# Fitting an antibody to a GNAT acetyltransferase

The site on this GNAT family N-acetyltransferase from Pseudomonadota posed a problem of mixed chemistry. Small hydrophobic side chains lay among charged ones, so an antibody Fv had to cover a nonpolar helical surface without stranding the polar groups around it. All structures and binding outcomes here were computed, and none was measured.

Target: MTIGVRPATDADRPVLRALFLHARRVTFDWLPAEQFHPGDFDAQTRGERILVAEDEAGAVTGFVSVWEPDAFIHHLFVAQERQREGIGHALLCAAGWPREPLRLKCLVRNERALAFYRAHGFAEAGRGSTDDGEYVLLESGHV

Starting Fv: VH: EVQLVESGGNLVQPGGSLRLSCEVSGFTIKGKLMSWVRQAPGQGLEWLSIIVRESVKLYAESVKDRFTISRPDSKNTLYLQMNSLRAEDTGTYFCARHHLSDKFDRDVWGQGTTVTVSS VL: DIQMTQSPSSLSASVGDRVTITCQASQDIGSYLNWYQQKPGKAPKLLIYGASKLQTGVSSKFSGSGSGTHFTLTISSLQPEDIATYYCQQYWILELSFGGGTKVEIK

Structure prediction before any mutation:
Amino acid sequence: MTIGVRPATDADRPVLRALFLHARRVTFDWLPAEQFHPGDFDAQTRGERILVAEDEAGAVTGFVSVWEPDAFIHHLFVAQERQREGIGHALLCAAGWPREPLRLKCLVRNERALAFYRAHGFAEAGRGSTDDGEYVLLESGHV
Amino acid sequence: EVQLVESGGNLVQPGGSLRLSCEVSGFTIKGKLMSWVRQAPGQGLEWLSIIVRESVKLYAESVKDRFTISRPDSKNTLYLQMNSLRAEDTGTYFCARHHLSDKFDRDVWGQGTTVTVSS
Amino acid sequence: DIQMTQSPSSLSASVGDRVTITCQASQDIGSYLNWYQQKPGKAPKLLIYGASKLQTGVSSKFSGSGSGTHFTLTISSLQPEDIATYYCQQYWILELSFGGGTKVEIK
Repeated sequence: MTIGVRPATDADRPVLRALFLHARRVTFDWLPAEQFHPGDFDAQTRGERILVAEDEAGAVTGFVSVWEPDAFIHHLFVAQERQREGIGHALLCAAGWPREPLRLKCLVRNERALAFYRAHGFAEAGRGSTDDGEYVLLESGHV
Repeated sequence: EVQLVESGGNLVQPGGSLRLSCEVSGFTIKGKLMSWVRQAPGQGLEWLSIIVRESVKLYAESVKDRFTISRPDSKNTLYLQMNSLRAEDTGTYFCARHHLSDKFDRDVWGQGTTVTVSS
Repeated sequence: DIQMTQSPSSLSASVGDRVTITCQASQDIGSYLNWYQQKPGKAPKLLIYGASKLQTGVSSKFSGSGSGTHFTLTISSLQPEDIATYYCQQYWILELSFGGGTKVEIK
């Protein structure tokens, strides 16, 4: 299995909108599906660096978006049928892990994402709430 | 050479079912954006469905609960299963591959297969 | 659910005429717009993508412009081989809706 990670292009955006919409509806299943819209991708990644993972056939299998001024991972999504294939790890590495410290918010209900980040050395640095629910702030260390 | 060949169009009664096939040569359909588009006689093009990934399939509202797009990994063939057919489903059905990269042709289309729904 | 409205639905022009076809989107689609040509009994052929980018192998007599909600296709000098129906299609989302089409004929 070959995983390539590259910067997103404008040509990727229609696929990224579809993947982001689907991924959020599946992941945040306690929220009404109709509150998620295709345009959310553009609004929530405005001004961010976006990297895409693609397989050997050129299909986009996941992405990460980073607000670079704060080294903040805003989104990291992997296609549901492709999870456990190391795609999340590849995206995290491309975002700068472990060499650069990174920050993110992870909803408390998202147990799988919490386990993933903890396995990569992220530790809780705070908590808060959003309209989507309670979150923990996670930070990686300097290495 | 890249080729898409649709088949399975036929005359069918209202309420019936039909499965269209799109056989692909010259590339592997796994991972590609593949769609179905139809055209009623004398009418415009109507997008019906696209498969983005196995877990992400989109449908036009007019066919959403009646049609199913699929792409079994082992066959390099796109399918459209059409159930509960209606007279307004009559038309020519095209399959297409969409590329988003400037490196290749943006799309490849088949020549279509004709479905007639009448009593 | 992006609706694409094309005008005119048909037109007739003389050989050598400049022809302009318009397309309007029900919401801002940036430049995510294709123009297709379809001749009777044939599959559609992509002419323009990204609202203004010419597809490889397509004559430069075709040009596209616009962004947001209003788009145009121009044929600089109409010839008999350009008799076809022309369609816009948005791809801002992958529900790839088409306009209603513009039938172009030579009088």

Binder residues are marked HC (heavy chain) or LC (light chain) and numbered sequentially along each chain; unmarked residues belong to the target. Each variant was built from, and compared with, the best design so far, called the baseline.

## Variant 1: HC H99E and LC W92F

With HC H99E in CDR-H3 and LC W92F in CDR-L3, predicted affinity rose. LC Phe92 retained tryptophan's packing and backbone hydrogen bond with Arg17, but gave up Pro38 and Gly39. Neither residue at HC 99 touched the target steadily, so the contacts left the gain unexplained. Both edits entered the baseline.

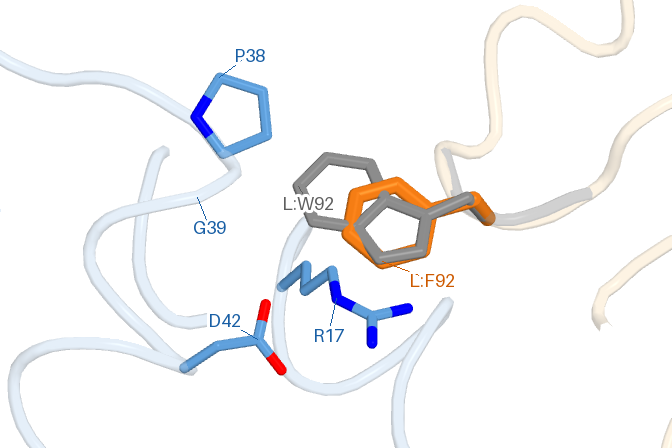
LC W92F near Arg17, Pro38 and Gly39, with the old side chain gray, the new one orange and target residues blue. In every panel, a dashed line is a polar contact in that particular model; the description keeps to bonds found in a majority of the models.

## Variant 2: LC Y32S and LC L94N

Pairing LC Y32S in CDR-L1 with LC L94N in CDR-L3 made predicted affinity fall sharply, and no reliable pose emerged. LC Tyr32 had hydrogen-bonded to the Asp10 backbone and rested on Pro14, while LC Leu94 had covered Pro14 and Val15. Smaller or more polar replacements probably covered this nonpolar patch poorly.

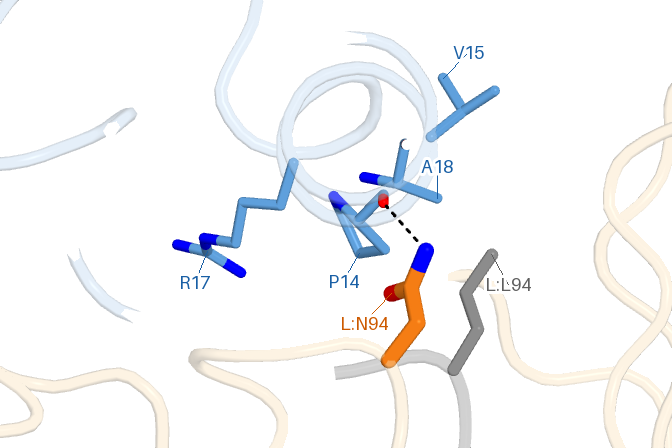
LC L94N beside Pro14, Val15, Arg17 and Ala18.

## Variant 3: HC G31Y and LC Y91V

The modelled interface deteriorated severely with HC G31Y in CDR-H1 and LC Y91V in CDR-L3, leaving the pose uncertain. HC Gly31 had only grazed Ala59, and LC Tyr91 Pro14. Such faint contacts explained little, although adding a ring in one place and removing one in another could have reshaped the loops.

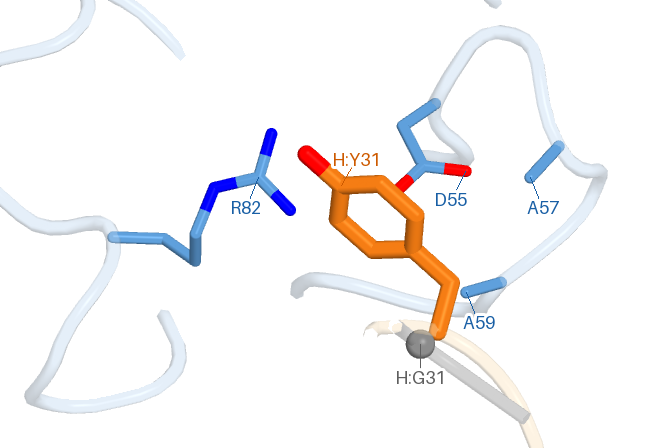
HC G31Y, overlaid on the baseline pose, near Ala57, Ala59 and Arg82.

## Variant 4: HC L100P and LC Y32F

HC L100P in CDR-H3, together with LC Y32F, lowered predicted affinity greatly. Both original residues had packed against Pro14, and the variant could not be placed dependably. Phenylalanine lacked the hydroxyl that could bond to Asp10, and proline may have constrained the HC loop.

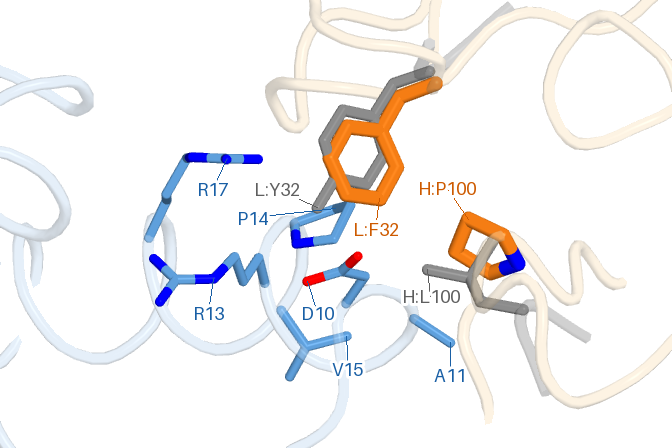
LC Y32F and HC L100P, overlaid on the baseline pose, around Asp10, Ala11 and Pro14.

## Variant 5: LC F92D and LC L94D

Predicted affinity fell steeply when CDR-L3 received LC F92D and LC L94D. No convincing pose replaced the one in which LC Phe92 lay against Arg17 and LC Leu94 against Pro14 and Val15. Aspartate might have seemed a natural partner for arginine, but burying carboxylates on this largely nonpolar surface was probably costly.

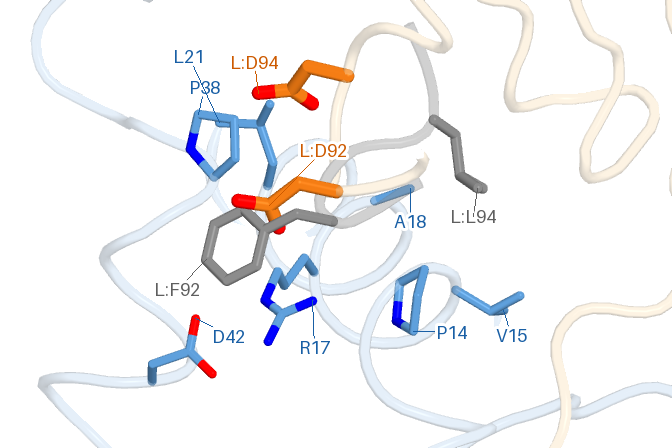
LC F92D and LC L94D, overlaid on the baseline pose, near Pro14, Val15 and Arg17.

## Variant 6: HC L100F and LC Y32F

Combining HC L100F with LC Y32F made the modelled interface deteriorate. Both phenylalanines packed on Pro14, and LC Leu94 gained contact with Ala18. LC Phe32 also lay against Asp10 but could not hydrogen-bond to its backbone. That missing bond was the likeliest cost, though the edits were not separated.

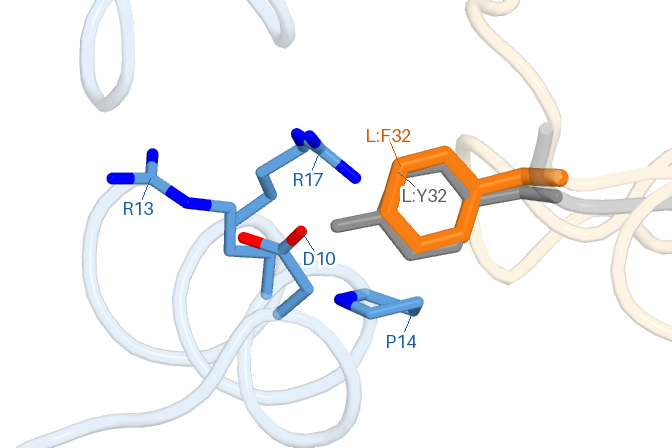
LC Y32F beside Asp10, Arg13, Pro14 and Arg17.

## Variant 7: LC F92V and LC L94Y

LC F92V and LC L94Y brought a large fall in predicted affinity, with no trustworthy pose. Valine offered less surface for Arg17 than phenylalanine had, while tyrosine may have been too bulky for leucine's place on Pro14 and Val15.

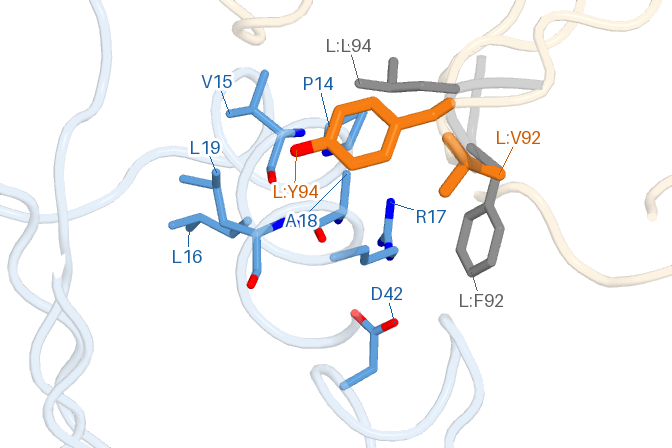
LC L94Y and LC F92V, overlaid on the baseline pose, near Pro14, Val15, Arg17 and Ala18.

## Variant 8: HC L33W and LC L94F

With HC L33W in CDR-H1 and LC L94F, the modelled interface deteriorated badly and its arrangement became uncertain. Both leucines had contacted Val15, and LC Leu94 also Pro14. The replacements were still hydrophobic, which suggested a problem of shape: rigid rings may have crowded the helix.

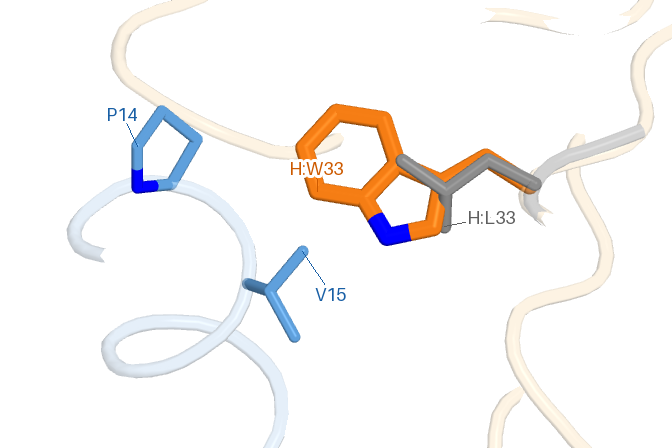
HC L33W, overlaid on the baseline pose, next to Pro14 and Val15.

## Variant 9: HC V52I and LC Y32F

Predicted affinity dropped far below the baseline with HC V52I in CDR-H2 and LC Y32F. HC Val52 had just brushed Val15 and Ala18, and no credible pose showed what isoleucine did there. The hydroxyl serving Asp10 was again absent, so the loss could not be assigned to isoleucine alone.

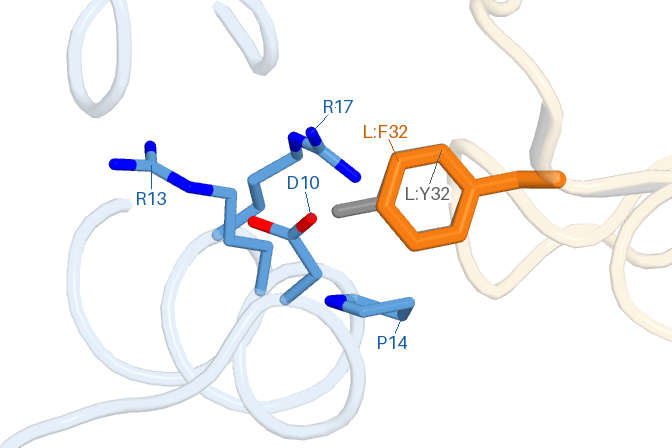
LC Y32F among Asp10, Arg13, Pro14 and Arg17.

## Variant 10: HC L33V and LC Y32F

HC L33V with LC Y32F caused a steep fall in predicted affinity and left the pose unresolved. The shorter valine may not have reached Val15 as leucine had, compounding the loss of the bond to Asp10. Every variant lacking LC Tyr32 had ranked lower, though each carried another edit.

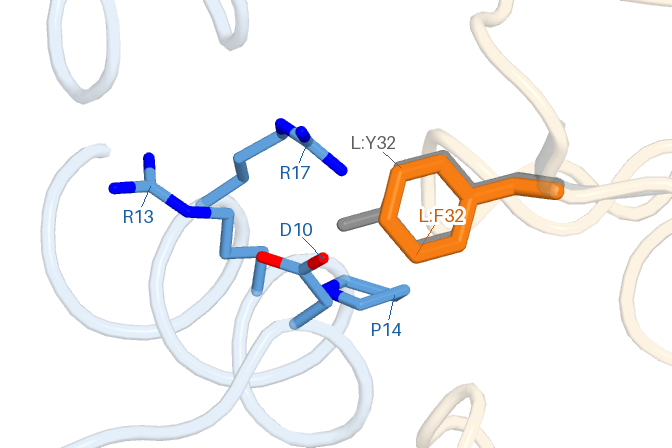
LC Y32F, overlaid on the baseline pose, near Asp10, Pro14 and Arg17.

## Variant 11: HC R53T and HC L100W

The modelled interface improved with HC R53T in CDR-H2 and HC L100W. HC Arg53 had formed a salt bridge with Glu81 and a hydrogen bond to the Val60 backbone, but sat near the like-charged Arg82. Threonine gave up those bonds and hydrogen-bonded to Glu81, plausibly relieving repulsion. HC Trp100 only brushed Ala11, whereas leucine had packed on Pro14. Both edits were carried forward, their separate contributions unknown.

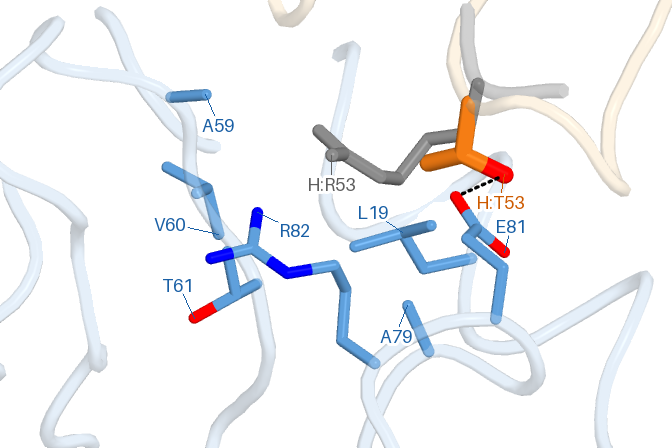
HC R53T near Val60, Glu81 and Arg82.

## Variant 12: HC E54H and LC L94V

HC E54H in CDR-H2 and LC L94V left predicted affinity essentially unchanged, and the baseline stood. HC His54 kept the packing and main-chain hydrogen bond with Glu81, a bond that required no particular side chain. LC Val94 stayed on Pro14 and exchanged Val15 for Ala18, suggesting that a smaller aliphatic residue could serve.

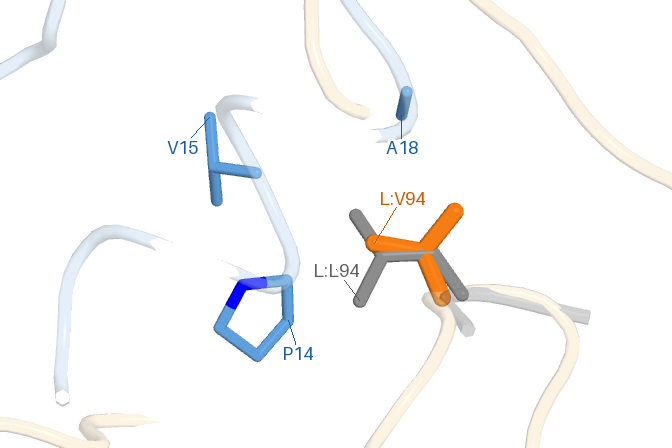
LC L94V beside Pro14, Val15 and Ala18.

## Variant 13: HC K32G and LC Y91H

Predicted affinity fell with HC K32G in CDR-H1 and LC Y91H. Glycine lost lysine's marginal contact with Ala57. LC Tyr91, which packed on Pro14 in this baseline, gave way to a histidine that scarcely reached it. The smaller, more polar ring probably covered proline less well, and glycine may have loosened its loop.

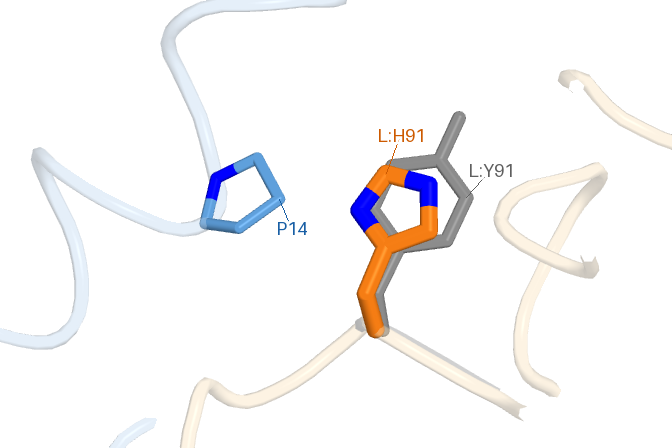
LC Y91H next to Pro14.

## Variant 14: HC S55G and LC F92Q

The modelled interface deteriorated after HC S55G in CDR-H2 and LC F92Q. Glycine replaced serine's side-chain hydrogen bond to Glu81 with backbone bonds to His22 and Glu81. LC Gln92 kept the backbone bond to Arg17 but no longer packed there, and LC Ile93 lost Pro38. Hydrogen bonds apparently did not compensate for the lost packing.

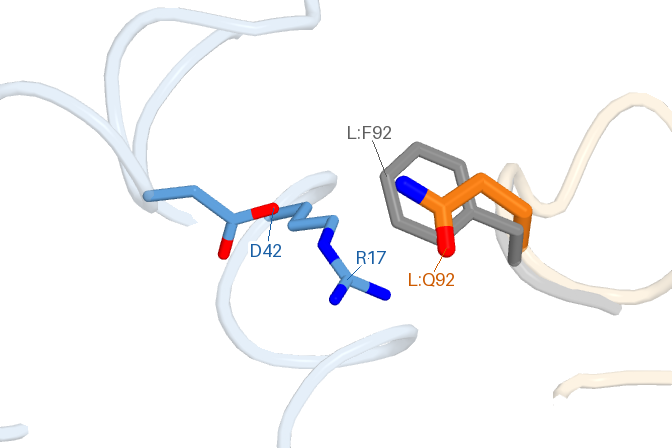
LC F92Q near Arg17 and Asp42.

## Variant 15: HC V52M and HC S101T

With HC V52M and, in CDR-H3, HC S101T, predicted affinity rose. Valine had barely reached Val15 and Leu19, whereas the longer, flexible methionine packed against both and against Ala18. Threonine, with its added methyl, turned a glancing contact with Ala11 into packing.

Elsewhere, HC Ser55 gained packing and a hydrogen bond with His22, and HC Lys103 formed a salt bridge with the target's Glu54, although LC Leu94 lost Val15. Fuller coverage of the helix plausibly contributed, and both edits joined the baseline.

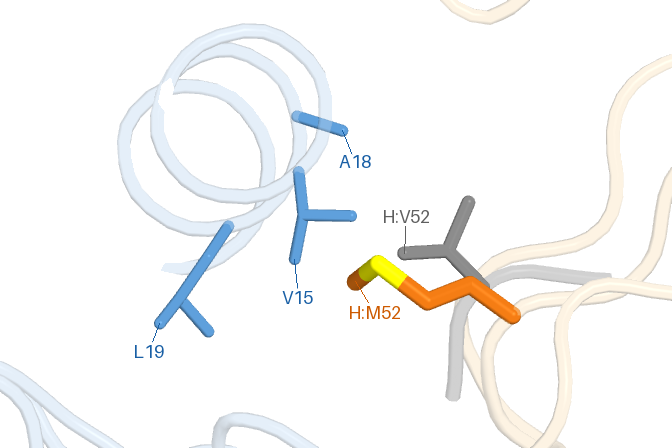
HC V52M beside Val15, Ala18 and Leu19.

## Variant 16: HC E54D and LC I93A

Introducing HC E54D and, in CDR-L3, LC I93A made predicted affinity fall. Their own contacts persisted: the backbone bond to Glu81 and packing on Pro38, respectively. LC Phe92 gained Gly39, but HC Ser55 lost His22 and HC Lys103 lost Gly58. The shorter side chains may therefore have acted indirectly, by shifting the fit.

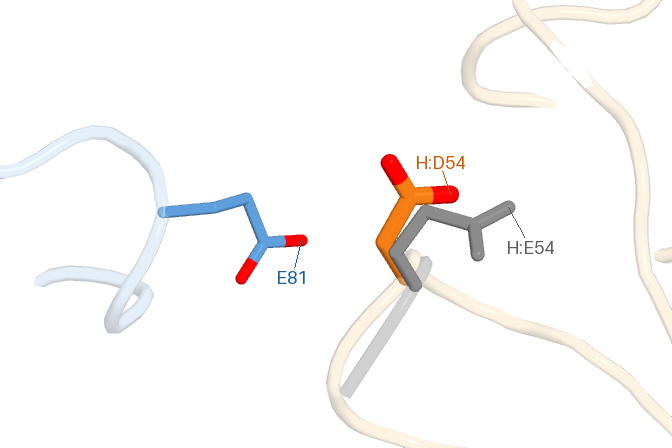
HC E54D next to Glu81.

## What the predictions favored

Variant 15 was the best design, with a confidently modelled interface and predicted affinity far above the start. It carried HC V52M, R53T, H99E, L100W and S101T, plus LC W92F.

Final Fv: VH: EVQLVESGGNLVQPGGSLRLSCEVSGFTIKGKLMSWVRQAPGQGLEWLSIIMTESVKLYAESVKDRFTISRPDSKNTLYLQMNSLRAEDTGTYFCARHEWTDKFDRDVWGQGTTVTVSS VL: DIQMTQSPSSLSASVGDRVTITCQASQDIGSYLNWYQQKPGKAPKLLIYGASKLQTGVSSKFSGSGSGTHFTLTISSLQPEDIATYYCQQYFILELSFGGGTKVEIK

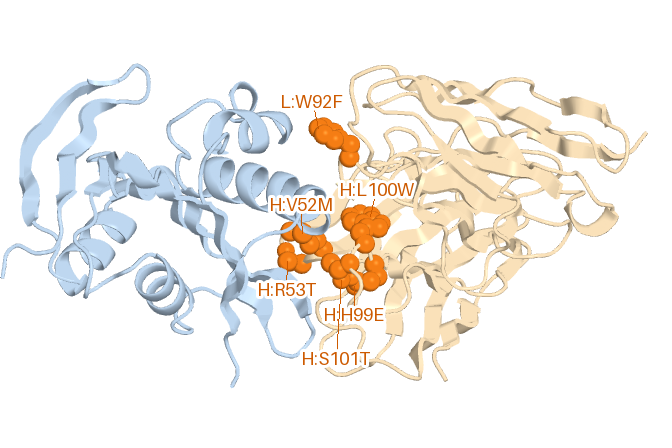
The final complex, with the target pale blue, the binder pale orange and side chains differing from the start as orange spheres.

Because edits came in pairs, preferences at single positions remained inferences. The predictions favored close nonpolar coverage of the helix from Ala11 to Leu19. LC Tyr32, LC Tyr91 and HC Trp100 packed on Pro14 in the final model, while HC Leu33, HC Met52, HC Thr101 and leucine or valine at LC 94 covered the surrounding small side chains. Arg17 was best served by an aromatic ring at LC 92, with LC Ile93 alongside on Pro38.

At the rim, they favored well-placed polar groups: LC Tyr32 bonding to the Asp10 backbone, HC Thr53 and HC Ser55 to Glu81, HC Ser55 also to His22, and HC Lys103 pairing with the target's Glu54. They argued against removing the LC Tyr32 hydroxyl, resizing HC Leu33, putting polar or aromatic residues at LC 94, and holding a positive charge beside Arg82.